Shaping a minibinder for the ATP synthase delta subunit

A helical surface that mixes oily patches with charged side chains poses two problems at once. A binder has to cover the nonpolar parts closely, and it has to offer partners to any polar groups that it shields from water. The site here, on ATP synthase subunit delta from Coprococcus catus, is such a surface: leucine, phenylalanine, tyrosine and several small residues lie alongside glutamates and a lysine.

The target sequence is: MAELIDKTYGEALFQLSLEEGKVEEYADEVRSIKEAIAENPEFMVLLDHPQITREEKVEVMRNCLDGRASDSVTGFFVTVIQAGRQHFLMGMIDYFLDAVRKYQHIGIADVTSACALSDAQKAAVEKRLLETTGDVSIEINYQVDPEIIGGLVIRIGDKVADNSIRTQINTLTKAILNS

The starting binder, 70 residues long, is: MIKEELKKLKKEAAKEILKYLKKGDYDKAALFIEAYAILVYALTVYPDDEEEMEKYKKKFEELYEKYKNQ

The two are predicted to dock like this:
């Protein structure tokens, strides 16, 4: 249920940014808000505090966002407090920023190899992923797993390209056993 | 068909949310986010179950009309 709250509010905020044609502006404001919260961790303690009234939490939110966010973005975060969902605020922010990255074609990939890749090999992987995905840029998390024996396992979201030697052997074994 | 219908309803609900945010009516905006959540739930939990999605469409419509009349 918490994941659905993050998705609901994060997706709603993203959809609002599309309706206004202000995706980049919303994203800049939300990133600034995220940084401000990270610098002031007491902010989340106050928002979650059971003895602080909803009206007081709204006032704190408005004061924090004054000069940082448009009326629409500020109103959205006030609405989160009105709905009693402020505990999930950081998850909503992260979901929203992830949706913006997808919209802007900024990819994220996990690349698993049997041996550590050289800097040249990493550059070639990045170039190939950008060409294949059409993303403007890509963030790559590299992992080493000798159990794949060779080749690469590339994961982008729910899609997996597994060209490892381990998988080629497993595929052949299954074909022999089913024959 | 029903899946695309729910996606269109999400866009309609988002327009209502934005309308009330611009008016400064954050209580009403929160109510329309609650209606929006029904569609998100149906599309997330039952993405291949058209019968369940029809039930959630009906729940959405009931809440949406209720909140428009408040």
């Amino acid at each position: 249920m918490a994941e659905l709250i993050d998705k609901t509010y994060g997706e709603a905020l993203f959809q609002l940014s599309l309706e206004e044609g202000k995706v980049e502006e919303y994203a800049d404001e939300v990133r600034s808000i995220k940084e401000a919260i990270a610098e002031n961790p007491e902010f989340m303690v106050l928002l979650d505090h059971p003895q602080i009234t909803r009206e007081e939490k709204v006032e704190v939110m408005r004061n924090c966002l004054d000069g940082r966010a448009s009326d629409s973005v500020t109103g959205f975060f006030v609405t989160v407090i009105q709905a009693g969902r402020q505990h999930f605020l950081m998850g909503m922010i992260d979901y929203f920023l992830d949706a913006v990255r997808k919209y802007q074609h900024i990819g994220i990939a996990d690349v698993t190899s049997a041996c550590a890749l050289s800097d040249a090999q990493k550059a070639a992987v990045e170039k190939r992923l950008l060409e294949t995905t059409g993303d403007v840029s890509i963030e790559i998390n590299y992992q080493v797993d000798p159990e794949i024996i060779g080749g690469l396992v590339i994961r982008i979201g729910d899609k997996v390209a597994d060209n490892s030697i381990r998988t080629q052997i497993n595929t052949l074994t299954k074909a022999i056993l089913n024959s | 068909m029903i899946k695309e219908e729910l996606k269109k309803l999400k866009k309609e609900a988002a327009k209502e949310i934005l309308k009330y945010l611009k008016k400064g009516d954050y209580d009403k905006a929160a109510l329309f986010i609650e209606a929006y959540a029904i569609l998100v739930y149906a599309l997330t939990v039952y993405p291949d179950d058209e019968e369940e999605m029809e039930k959630y469409k009906k729940k959405f419509e009931e809440l949406y009309e209720k909140y428009k009349n408040q």

The binder's first helix lies along target residues Glu11 to Glu20 and reaches Gly75 and Phe76. Its second helix meets the target between Leu4 and Ala12 and between Gly75 and Val78. Each candidate is made from the best design so far, called the parent sequence, and compared with it. All structures and effects on binding are a prediction model's plausible guesses, and none has been measured.

1. The first candidate is L18I+I33V+V45M. Binder Leu18 rests against target Glu20, Ile33 lies on target Tyr9 and Phe76, and Val45 has no lasting contact. The candidate ranks far lower than the parent sequence. Ile18 touches target Leu16, Glu19 and Glu20, but Val33 loses Phe76, and binder Lys22 no longer lies against Glu20. Thinner coverage of the aromatic patch may contribute, though the three mutations cannot be separated here.

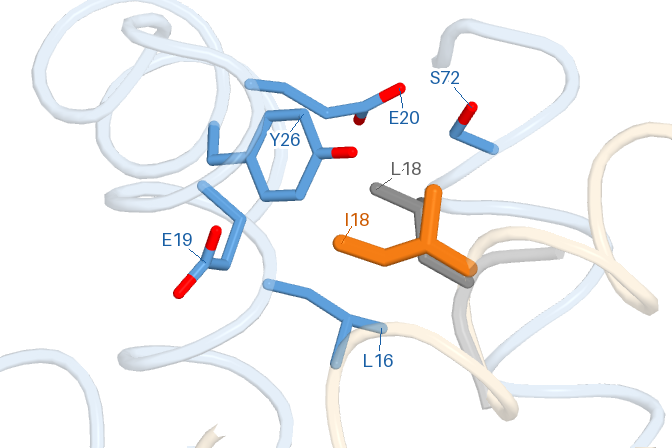
L18I near target Leu16, Glu19 and Glu20, with the old side chain in gray, the new one in orange and target residues in blue. The close-ups each come from a single predicted structure, whose polar contacts are dashed; the description keeps to bonds found in a majority of the models.

2. In A14K+L18R+Y41F+A42L, the first three mutations replace residues that touch target Gln15, Glu20 and Leu4, respectively, while binder Ala42 has no regular partner. The modelled interface deteriorates sharply, and the binder cannot be placed reliably. Extra positive charge might seem suited to an acidic stretch, but the long side chains may not fit.

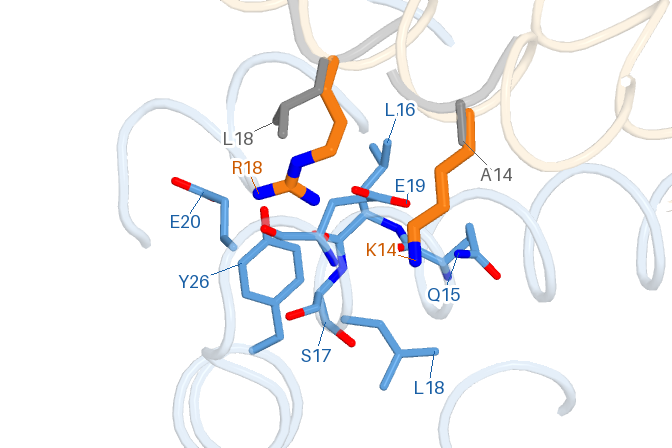
L18R and A14K, overlaid on the parent's pose, near target Gln15, Leu16, Glu19 and Glu20.

3. I17A+Y26P+A29V alters both contact helices. Binder Ile17 meets target Leu16, binder Tyr26 covers target Gly75 and Val78, and Ala29 grazes target Thr79. This combination ranks much worse, with no dependable binding geometry. It removes two large contact side chains, which probably costs nonpolar coverage, and proline also restricts the backbone.

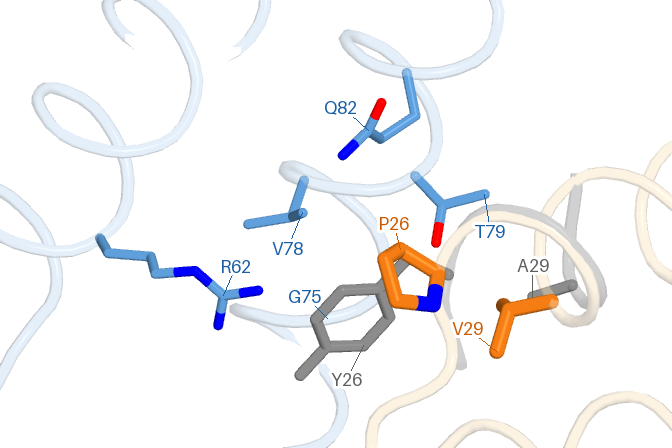
Y26P and A29V beside target Gly75, Val78, Thr79 and Gln82.

4. L18I now appears alone, exchanging the leucine beside target Glu20 for its isomer. The result ranks far lower. Ile18 contacts target Gln15, Leu16 and Glu19, while binder Ala14, Ile17 and Lys15 lose their respective contacts with those same residues. Gains by the second helix at target Thr8, Thr79 and Ala83 do not compensate. Isoleucine branches closer to the backbone than leucine, which may disturb how this part of the first helix sits.

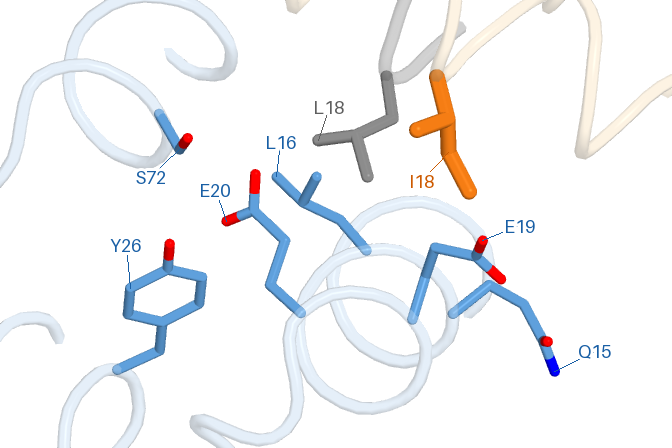
L18I among target Gln15, Leu16, Glu19 and Glu20.

5. Next comes L18I+A37S+T44M+K59T. Besides the leucine at target Glu20, it replaces Ala37, which brushes target Thr8, Thr44, which hydrogen bonds to target Lys7, and Lys59, a third-helix residue without a stable contact. The modelled interface deteriorates greatly, leaving the binder's position uncertain. L18I could be enough to explain this, and methionine also lacks threonine's hydroxyl for bonding to the target lysine.

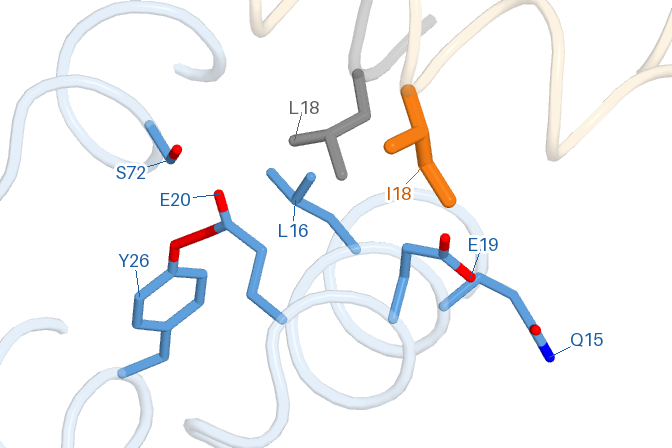
The L18I mutation of this set, near target Gln15, Leu16, Glu19 and Glu20.

6. K10E+L18N+V45L changes the lysine that forms a salt bridge with target Glu11, the leucine against target Glu20, and the uninvolved Val45. It ranks far worse and yields no trustworthy arrangement. Likely liabilities are a glutamate facing another glutamate and a short polar residue in place of leucine.

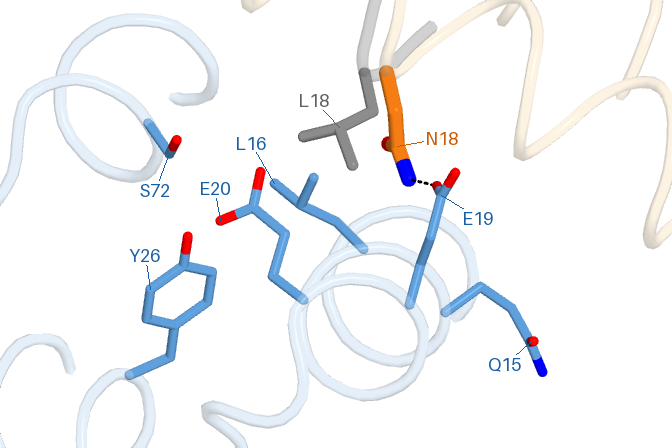
L18N with target Gln15, Leu16, Glu19 and Glu20.

7. K10R keeps the positive charge that pairs with target Glu11 but changes its shape. The candidate ranks much lower. Arg10 only skims Glu11, and the salt bridge is gone. Binder Tyr36 trades its hydrogen bond to that glutamate for simple contact, and Ala14 leaves target Gln15. The pairing seems to depend on lysine's reach and geometry as well as its charge.

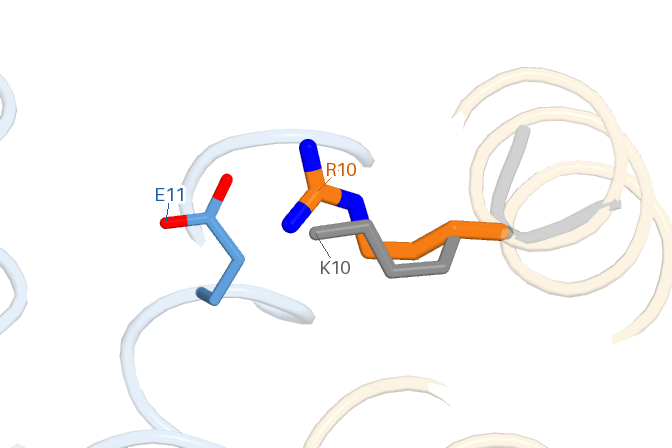
K10R opposite target Glu11.

8. With K15Y, an aromatic ring replaces the binder lysine lying against target Glu19. The modelled interface deteriorates severely, and no clear docking emerges. There are no new contacts to explain why, but a flexible, positive side chain plausibly suits this acidic edge better than a bulky neutral ring.

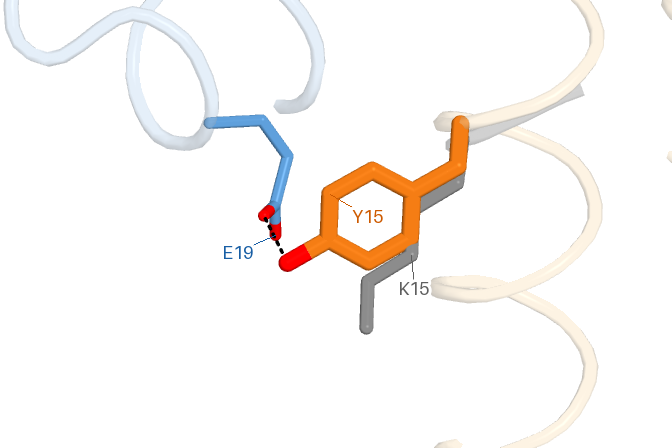
K15Y next to target Glu19.

9. I33G removes the side chain that sits on target Tyr9 and Phe76. It ranks far worse, without a credible placement for the binder. Glycine would leave the aromatic patch uncovered and tends to loosen helices, so both effects may be at work.

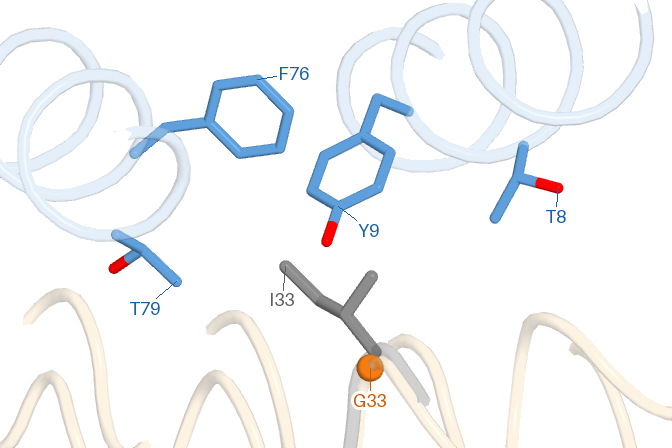
I33G, superimposed on the parent's pose, with target Thr8, Tyr9, Phe76 and Thr79.

10. A30D puts a carboxylate on the second helix, where alanine makes only glancing contact with target Thr79 and Ala83. The modelled interface improves, and this becomes the parent sequence. Asp30 hydrogen bonds to target Tyr9 and rests against Thr79. Elsewhere, binder Tyr36 gains packing with target Glu11, while Lys22 loses packing with target Glu20. The likely benefit is an acceptor for the target tyrosine's hydroxyl, which alanine's side chain cannot offer.

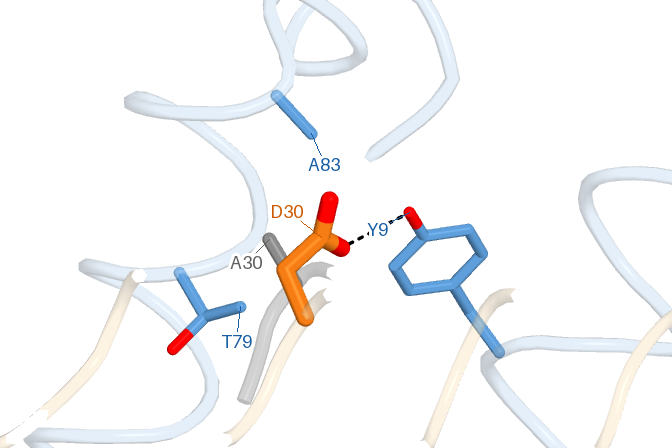
A30D amid target Tyr9, Thr79 and Ala83.

11. L18R+L21Q+Y26P+V40L reaches across the interface. Leu18 touches target Glu20, and Leu21 covers target Gly75 and Phe76. Binder Tyr26 meets target Gly75, Val78 and Gln82, and Val40 meets target Lys7 and Thr8. The candidate ranks far below the new parent, and its binding mode is unresolved. Making two leucines polar while deleting an aromatic ring probably removes too much nonpolar surface.

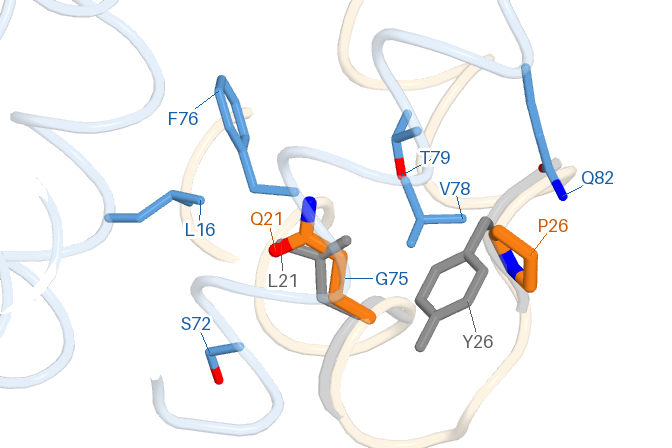
L21Q and Y26P, overlaid on the parent's pose, near target Gly75, Phe76, Val78 and Gln82.

12. L21I+E34Q+T44D changes the leucine over target Gly75 and Phe76, a glutamate with no consistent partner, and the threonine that touches target Leu4 and hydrogen bonds to Lys7. It ranks higher, and all three mutations are carried forward. Ile21 keeps leucine's contacts, Gln34 adds a hydrogen bond to target Tyr9, and Asp44 forms a salt bridge with target Lys7. Binder Asp30 and Val40 give up packing with target Thr79 and Thr8, respectively. The new polar pairings plausibly outweigh those losses, though no single mutation can be credited.

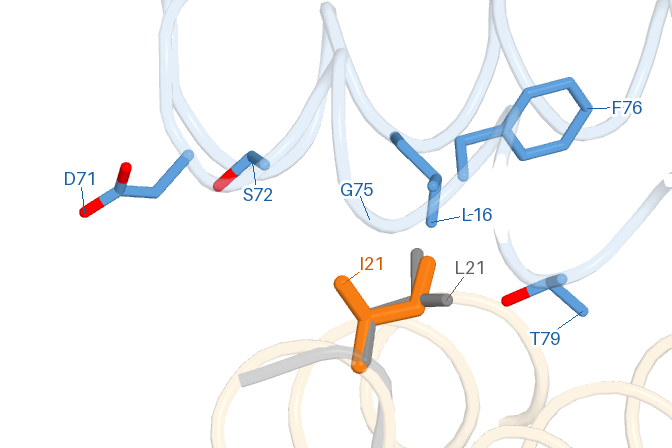
L21I, with the earlier binder laid onto the new pose, beside target Leu16, Gly75 and Phe76.

13. In L18F+D30S+Q34L+D44E, the replaced residues are the leucine at target Glu20, both hydrogen-bond partners of target Tyr9, and the aspartate paired with target Lys7. The modelled interface deteriorates markedly, to the point that contacts cannot be assigned. Serine may be too short to reach the tyrosine, and leucine's side chain cannot hydrogen bond, although the larger Phe18 could also be responsible.

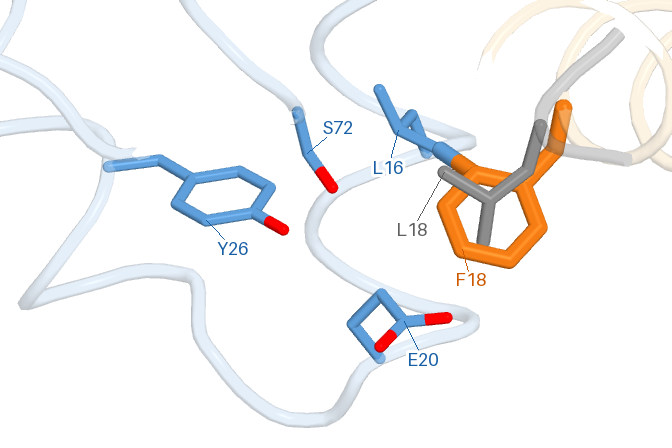
L18F near target Leu16, Glu20 and Ser72.

14. I33F enlarges the binder residue that, in the current parent, lies against target Tyr9. It ranks much worse. Phe33 reaches target Tyr9, Ala12, Phe76 and Thr79, yet binder Gln34 loses its hydrogen bond to Tyr9, and binder Tyr36 its packing with target Glu11. The ring may crowd its neighbours out of position. Together with the glycine result, this suggests a space suited to a medium-sized side chain.

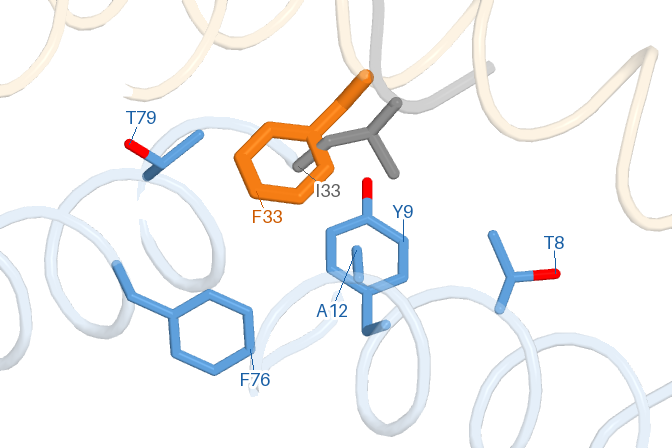
I33F surrounded by target Thr8, Tyr9, Ala12, Phe76 and Thr79.

15. K15E+L18I+I21V+D44N changes, in order, the binder's contacts with target Glu19, Glu20, the Gly75 and Phe76 patch, and Lys7. This set ranks far lower and has no well-defined place on the target. Along with the unfavorable L18I, it puts an acid near an acid, shortens a nonpolar side chain and neutralizes a salt-bridge partner, any of which might contribute.

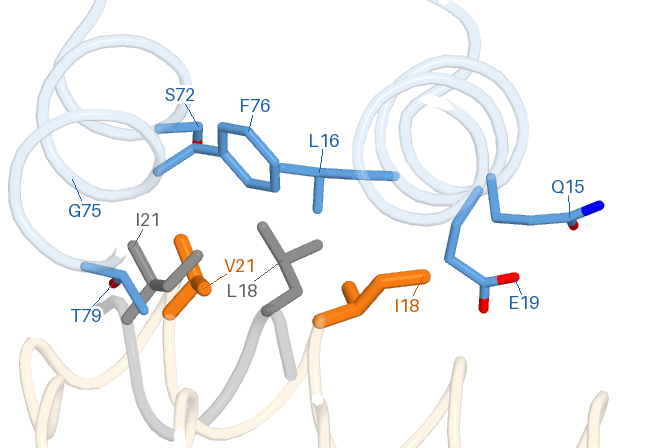
I21V and L18I with target Leu16, Glu19, Gly75 and Phe76.

16. K7E+Y36M+A37S+E52K reverses two charges, at binder Lys7 and Glu52, that have no persistent target contact. It also replaces Tyr36, which hydrogen bonds to target Glu11 and lies across Glu11, Ala12 and Gln15, and Ala37, which touches target Thr8. The candidate ranks better and becomes the parent sequence. Met36 covers the same residues without the hydrogen bonds, Ser37 stays on Thr8, and the reversed charges remain unengaged. Binder Lys10, Leu18 and Ile33 gain packing with target Glu11, Glu19 and Ala12, respectively. Flexible methionine may let the helices settle more closely, but its effect is not isolated.

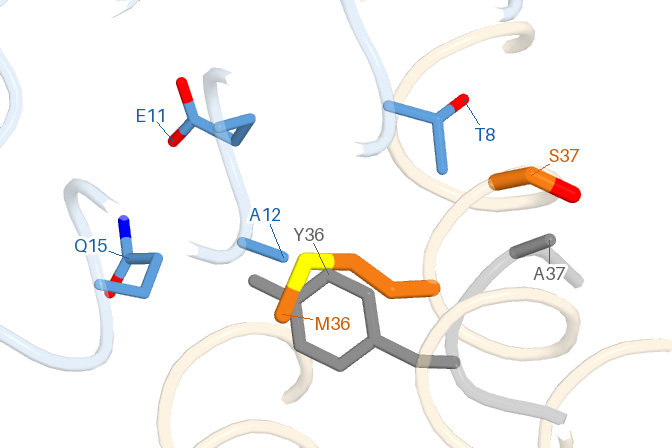
Y36M and A37S facing target Thr8, Glu11, Ala12 and Gln15.

17. K10V+A14V+D44R replaces the lysine that bridges to target Glu11 and touches Gln15, the alanine also beside Gln15, and the aspartate paired with target Lys7. The modelled interface deteriorates. Val10 retains only Gln15, Val14 spreads over target Gln15, Leu16 and Glu19, and Arg44 brings positive charge close to target Lys7. Binder Leu18 and Asp30 gain some packing, but Val40 and Tyr41 lose target Lys7 and Leu4. The added contact apparently cannot make up for lost salt bridges and charge repulsion.

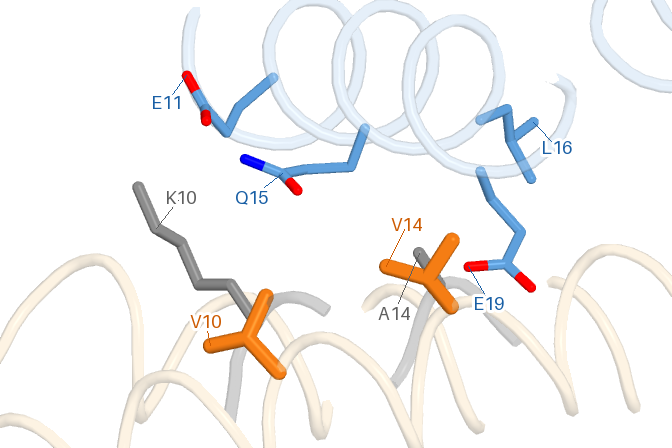
A14V and K10V alongside target Glu11, Gln15, Leu16 and Glu19.

18. D44E lengthens the acid paired with target Lys7 by one methylene group. The ranking is essentially unchanged, so the parent keeps Asp44. Glu44 preserves both the packing and the salt bridge, which suggests that charge matters more than exact length here.

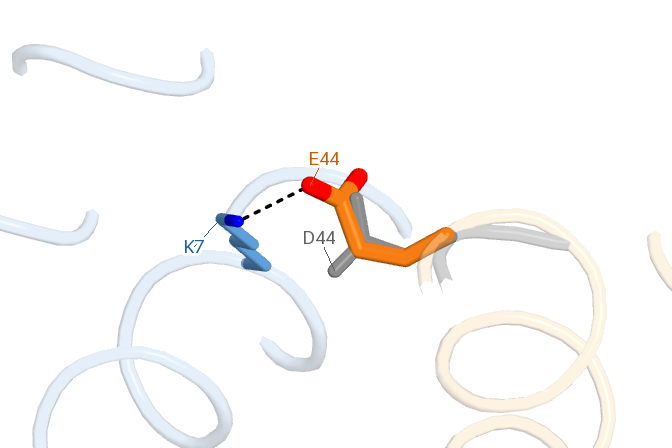
D44E opposite target Lys7.

The best design is candidate 16, which ranks far higher than the start and has a confidently predicted interface. It carries K7E+L21I+A30D+E34Q+Y36M+A37S+T44D+E52K.

Its sequence is: MIKEELEKLKKEAAKEILKYIKKGDYDKADLFIQAMSILVYALDVYPDDEEKMEKYKKKFEELYEKYKNQ

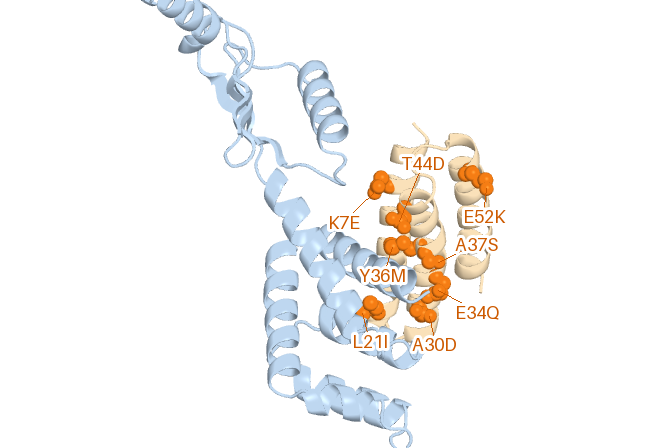
The whole final complex, with the target in pale blue, the binder in pale orange and side chains that differ from the start as orange spheres.

Against this target, the predictions favor closely fitted nonpolar side chains with matched polar partners around them. On the binder's first helix, that means Ile17 against target Leu16, Leu18 beside target Glu19 and Glu20, and isoleucine or leucine at position 21 over target Gly75 and Phe76. Lysines at 10, 15 and 22 meet target Glu11, Glu19 and Glu20, and single mutations support keeping the first two.

On the second helix, the favored design has Tyr26 over target Gly75 and Val78 and hydrogen bonded to Arg62. Target Tyr9 receives packing from the medium-sized Ile33 and hydrogen bonds from Asp30 and Gln34. Binder Met36, Ser37, Val40 and Tyr41 follow the target helix from Gln15 back to Leu4, and either acid at position 44 pairs with target Lys7. Among the retained mutations, only A30D shows its predicted benefit in isolation.

The predictions disfavor glycine or phenylalanine at binder position 33, tyrosine at 15, and combinations that bring like charges together or strip away nonpolar coverage. Even the conservative L18I and K10R are costly in the model, so a similar side chain should not be assumed to fit, and extra contacts should be weighed against those they displace.